The target was the chemotaxis protein CheW from Lutispora saccharofermentans.

Target sequence: MNYTDKNNQFVVFELDNEEYGIDILRVKTIEKMSNITRVPKTALYIKGVINLRGEIVPIIDLREKFNLDKKEESENTRIIIVYVDDINVGLIVDSASKVIEISNDMIELPPESLGNTEQNNIYGIGKVDDKIITLLDVKKLLNV

Starting nanobody, numbered sequentially along the chain: EVQLVESGGGLVQAGGSLRLSCVASGIDFDDHLMAWYRQPPGNERDWVATIGADSEFYADSVKGRFTVSRDNAKNTLYLQMNSLEPEDTATYYCWDSFRRIWGQGTLVTVSS

The two are predicted to dock like this:
Amino acid sequence: MNYTDKNNQFVVFELDNEEYGIDILRVKTIEKMSNITRVPKTALYIKGVINLRGEIVPIIDLREKFNLDKKEESENTRIIIVYVDDINVGLIVDSASKVIEISNDMIELPPESLGNTEQNNIYGIGKVDDKIITLLDVKKLLNV
Amino acid sequence: EVQLVESGGGLVQAGGSLRLSCVASGIDFDDHLMAWYRQPPGNERDWVATIGADSEFYADSVKGRFTVSRDNAKNTLYLQMNSLEPEDTATYYCWDSFRRIWGQGTLVTVSS
């Protein structure tokens, strides 16, 4: 009850063997891959749309958005449905396998070396058990 | 009034099984993320398992022993705990990410 407004929990996912996190409060749900309908004349990282129980949801290929190498779909591939400002968007990731809590004092501003073209997508850098988790800002990622 | 109520806790011998339930009142479940957490005596709250629409994932310490499931028609989240160990002793809480609410907890005690 007292804890509903203090949530430092992140869904952790992988892209190219690197760990990323999204604030769990921005995650509506997590789906297995489904057939994606391509939509012409969209940004290159827009893979297409899916019909999610009657709602048309655009799907972003995060590997393409981050200029990473293409990877074949696997049994671990997931679509993370994020929700911000009444917008549902699916994010294709290599896997999504855990939830962690990262206290605010373990979250650092991103280094300036990460300040290239996609720097505005980074909320912070979390340190957990000698691993680094890049925390994404979903609102900036979606340009909303 | 919206609340989550856990049940099914109790005393069990090591190697035993328990099934926890989390029933929502005042709301309908949907496919939003829900989770189980636990707080061992004198320790901080630990994540146990999360369930999405058709995905489940578990903390390493419970993989293969615990299974999370949901029945949206009954507004109920379940945690099946098998092969219980004394280290599983904790108060178990369910959490609804969409409504940002916690249950009151149910105590599980595993004796050797």

Every structure and binding outcome here was predicted by computation, not measured.

## Mutant 1

In the D31E+I101N variant, predicted recognition of the target was far poorer, and no reliable pose emerged. Binder D31, in CDR1, had formed a salt bridge with target R53, while I101, in CDR3, had no steady contact. Glutamate's extra length may have misplaced the charge, though either mutation could have been responsible.

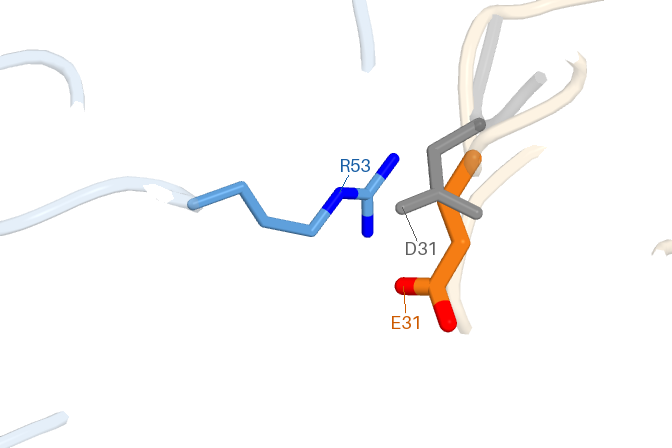
D31E beside target R53, with the old side chain gray, the new one orange and the target blue. These views use one predicted model apiece and draw its polar contacts as dashes; the description keeps to bonds found in a majority of the models.

## Mutant 2

Modelled binding under F57T was severely impaired, leaving the pose uncertain. This CDR2 phenylalanine had rested against target I30, S97 and K98, and threonine was probably too small to cover that surface.

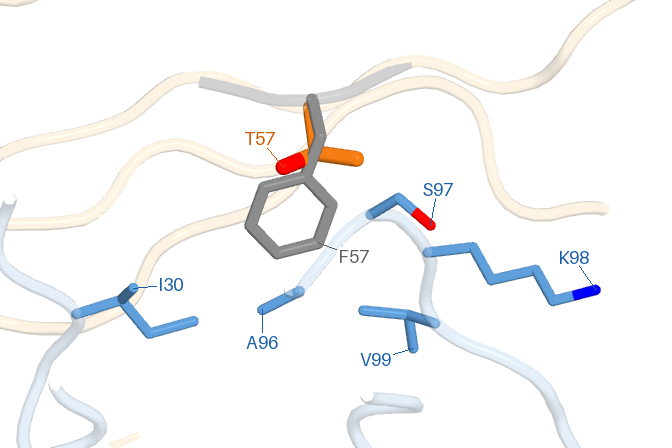
F57T, laid onto the earlier pose, near target I30, S97 and K98.

## Mutant 3

Upon L33F+D54R, the complex was predicted to form far less readily, without a dependable pose. Binder L33, in CDR1, had nestled among target I24, V27, T29 and I30, where a ring may not have fitted. Binder D54, in CDR2, had sat between target E31 and K32, so reversing its charge could have traded one repulsion for another.

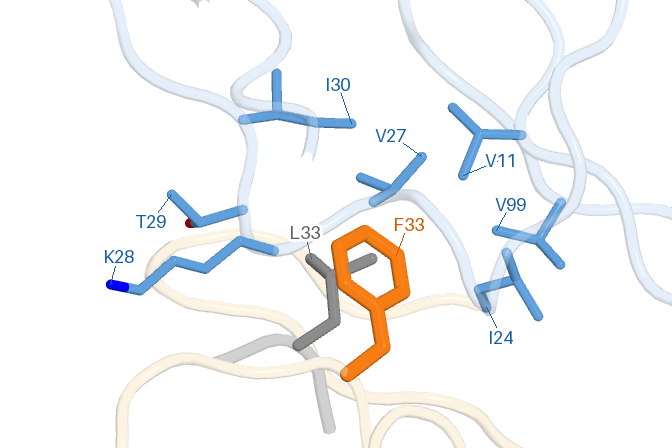
L33F among target I24, V27, T29 and I30.

## Mutant 4

Given G52Y+R100L, the model expected greatly diminished binding and could not place the nanobody with confidence. Binder G52, in CDR2, had grazed target T29 and I30, and R100, in CDR3, had leaned on target L25. Tyrosine may have crowded the interface, but the mutations were not separated.

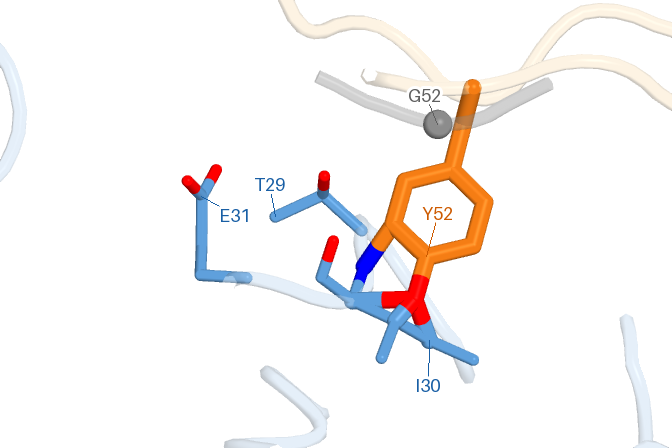
G52Y beside target T29, I30 and E31.

## Mutant 5

In the A53G variant, predicted recognition was better. This CDR2 position kept its backbone hydrogen bond to target T29 and gained a backbone-to-backbone bond with target I30. Glycine's flexibility presumably let the loop settle against the target strand. A53G was carried forward.

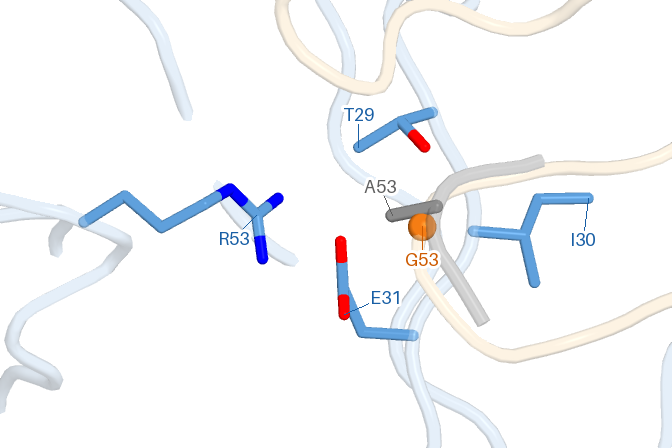
A53G near target T29, I30 and E31.

## Mutant 6

Under G53S, computed binding was badly impaired. Serine kept the bond to target T29 and hydrogen-bonded to target E31 and the I30 backbone, but the backbone-to-backbone pairing disappeared. Since alanine had also trailed glycine, the loop seemed to prefer no side chain here, even one offering hydrogen bonds.

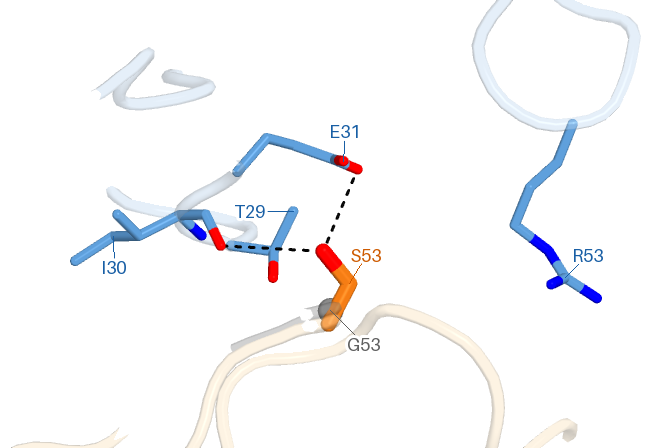
G53S near target T29, I30 and E31.

## Mutant 7

Upon T50L+G52P, the modelled complex formed much less readily, with no trustworthy pose. In CDR2, T50 had only brushed target V99, and G52 target T29 and I30. Leucine's bulk or proline's rigid backbone could have distorted the loop.

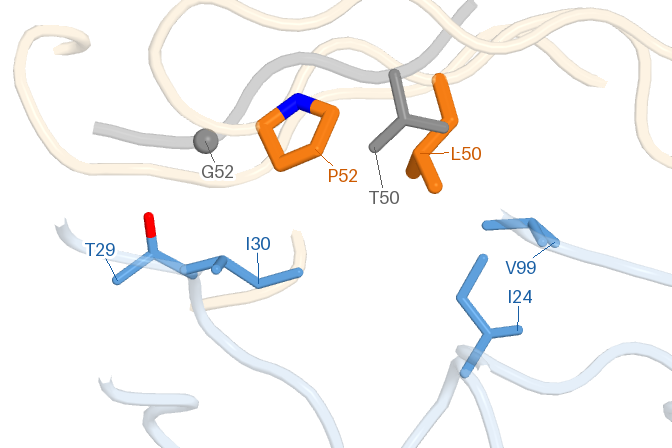
T50L+G52P near target T29, I30 and V99.

## Mutant 8

Given D31Y+F57K, expected binding was sharply diminished, and the pose was unresolved. The mutations removed both the acid that paired with target R53 and the ring that covered target I30 and S97 through V99. Either loss might have sufficed.

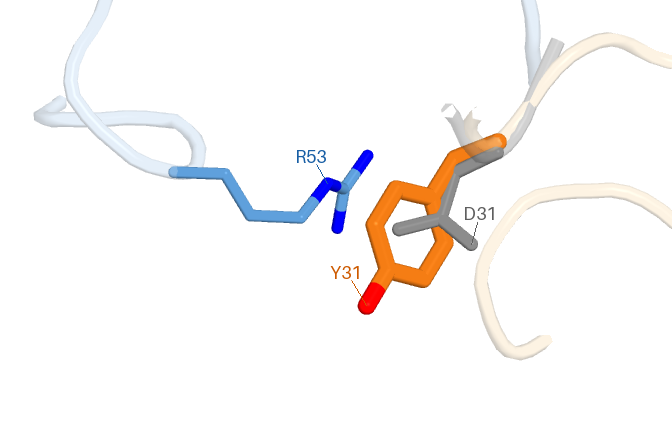
D31Y beside target R53.

## Mutant 9

In the H32Y+G52A variant, the model predicted better recognition. In CDR1, tyrosine kept histidine's contact with target K28 and added a hydrogen bond to it. Alanine sat snugly against target T29 and I30, where glycine had hardly reached. The pose shifted: binder L33 left those same residues, and framework W47 lost target K98 but gained target Q9. Neither mutation could be credited alone, and both joined A53G in the best design so far.

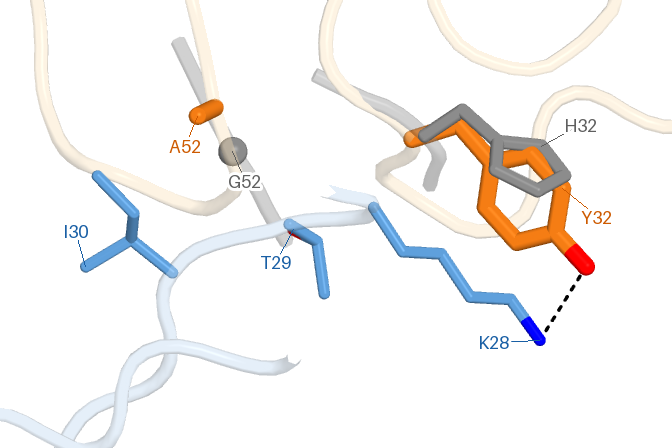
H32Y+G52A against target K28, T29 and I30.

## Mutant 10

Predicted binding under E56T was preserved. Neither side chain at this CDR2 position made steady contact with the target, which probably explained the indifference, although framework Y37 picked up target Y3. The mutation was not kept.

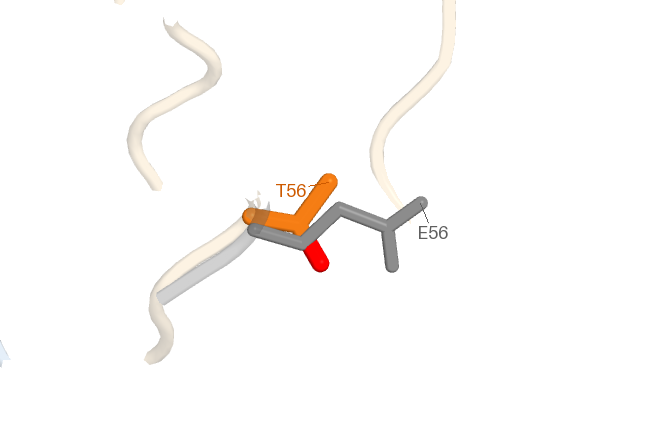
E56T, with no target residue close enough to draw.

## Mutant 11

Upon D30S+R100N, the complex was expected to form far less readily. Binder D30, in CDR1, had lain against target R53, which serine scarcely reached. Asparagine still met target L25, as arginine had, and binder W95 joined it. Losing an acid beside R53 was a plausible cost, but so was shortening residue 100.

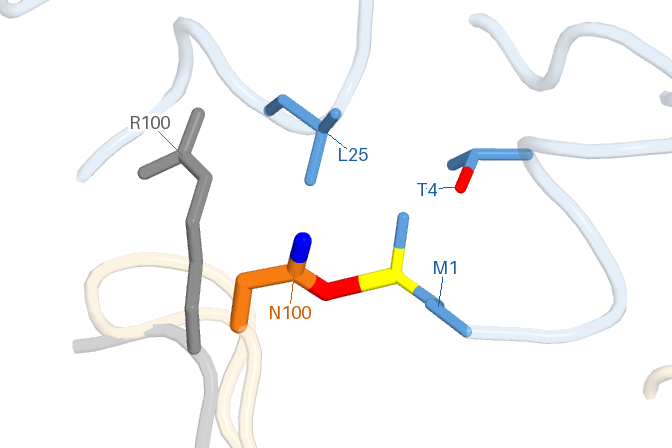
R100N near target M1, T4 and L25.

## Mutant 12

Given S55T, the model expected essentially unaltered binding. In CDR2, serine had skimmed target I30 and R78, whereas threonine pressed on I30. That closer contact brought no evident benefit, and serine stayed.

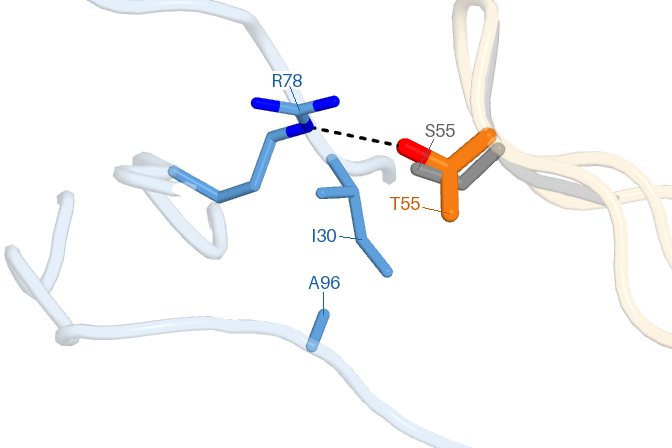
S55T near target I30, R78 and A96.

## Mutant 13

In the R100P variant, predicted recognition was poorer than for the best design so far. Proline still touched target L25, and binder W95 gained target I24 and L25, but binder Y32 lost its hydrogen bond to target K28. Proline may have reshaped CDR3, though the contacts did not clearly explain the decline.

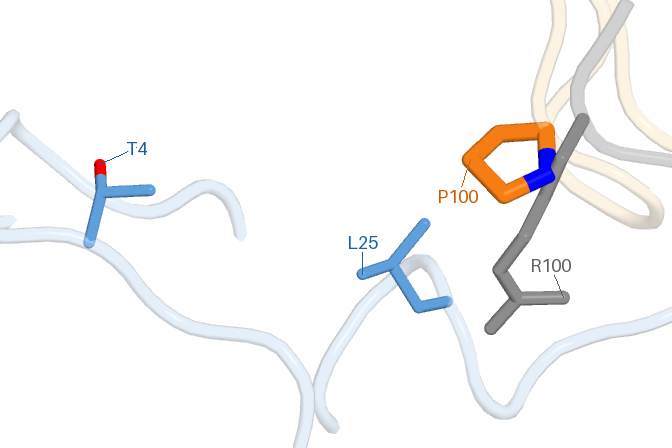
R100P near target T4 and L25.

## Mutant 14

Modelled binding under S97N was improved. In the binder's CDR3, serine had made only glancing contact with target I24 and L25. Asparagine hydrogen-bonded to the backbone of target I24 and V27, suggesting that its longer amide reached groups that serine could not. S97N was carried forward.

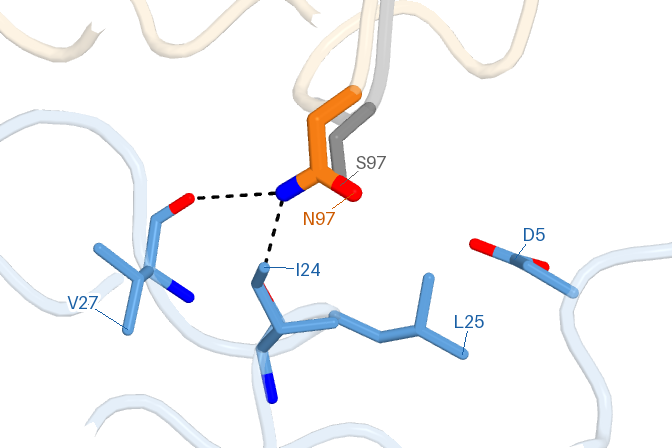
Binder mutation S97N near target I24, L25 and V27.

## Mutant 15

Upon A52N, the computed complex formed far less readily. Asparagine kept alanine's contacts and added hydrogen bonds to target T29 and the I30 backbone. However, binder G53 lost its bond to T29, binder F57 left I30, and binder D30 left target R53. The larger side chain apparently displaced its neighbors.

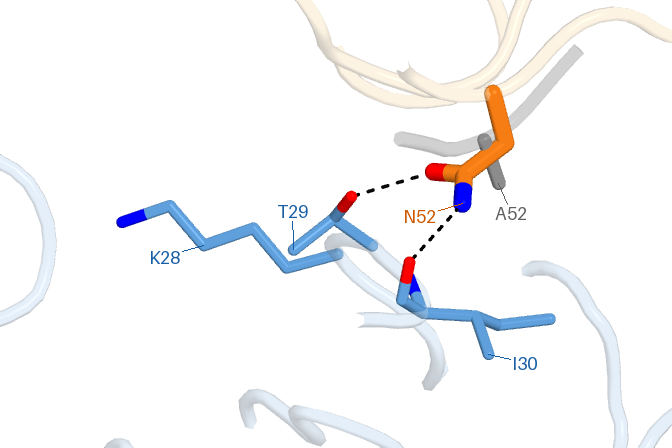
A52N against target K28, T29 and I30.

## Mutant 16

Given Y32Q+N97D, the model expected diminished binding. Glutamine only grazed target K28, where tyrosine had rested. Aspartate touched target L25 but lost the bonds to the I24 and V27 backbone, perhaps because it could not donate hydrogen bonds as an amide does. Binder Y37 and F98 also lost target Q9 and K28, respectively. The mutations' separate effects remained unknown.

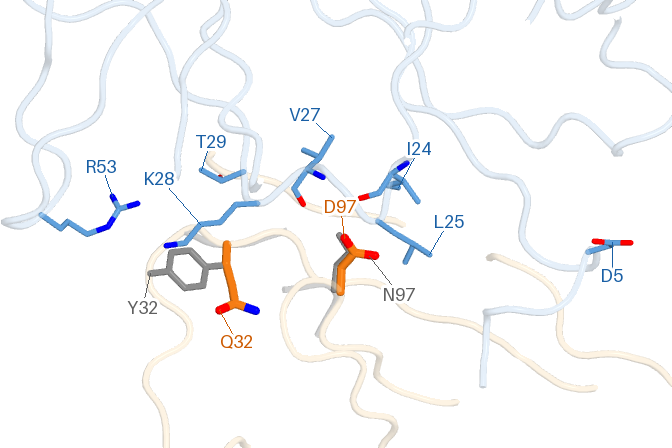
Y32Q+N97D near target I24, L25, V27 and K28.

## The final design

The best design overall carried H32Y+G52A+A53G+S97N. It was predicted to bind far better than the starting nanobody, with a confidently modelled interface.

Final sequence: EVQLVESGGGLVQAGGSLRLSCVASGIDFDDYLMAWYRQPPGNERDWVATIAGDSEFYADSVKGRFTVSRDNAKNTLYLQMNSLEPEDTATYYCWDNFRRIWGQGTLVTVSS

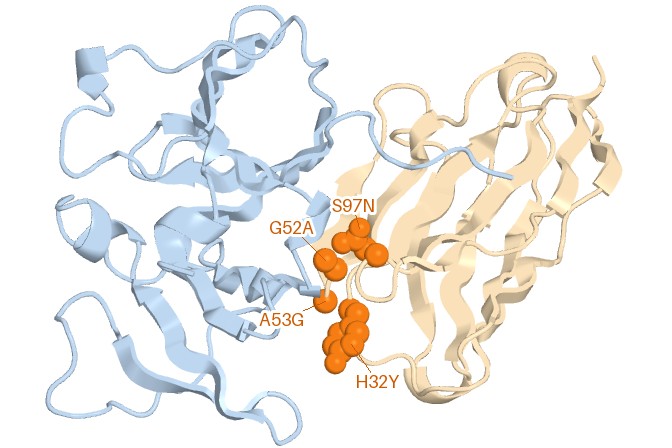
The final complex, with the target pale blue, the binder pale orange and the side chains changed from the start as orange spheres.

## What CheW wanted from a binder

The predictions favored a close fit along target I24 through I30. On the binder, that meant an amide at 97 to hydrogen-bond with the target backbone, glycine at 53 to approach target T29, and alanine at 52 to fill a small space, the last gained together with tyrosine at 32 against target K28.

They also favored keeping the aromatic F57 over target I30 and S97 through V99, and R100 against target L25. Binder L33 beside target I24 and V27, and the acids D30 and D31 near target R53, looked worth retaining, though they were only changed in pairs of mutations. Framework Y37 and W47 met target Q9 but were never varied. Binder positions 55 and 56 tolerated threonine.

The models argued against anything larger than alanine at 52, a side chain at 53, a small residue at 57 and proline at 100. New hydrogen bonds offered no predicted benefit when they came at the expense of the surrounding fit.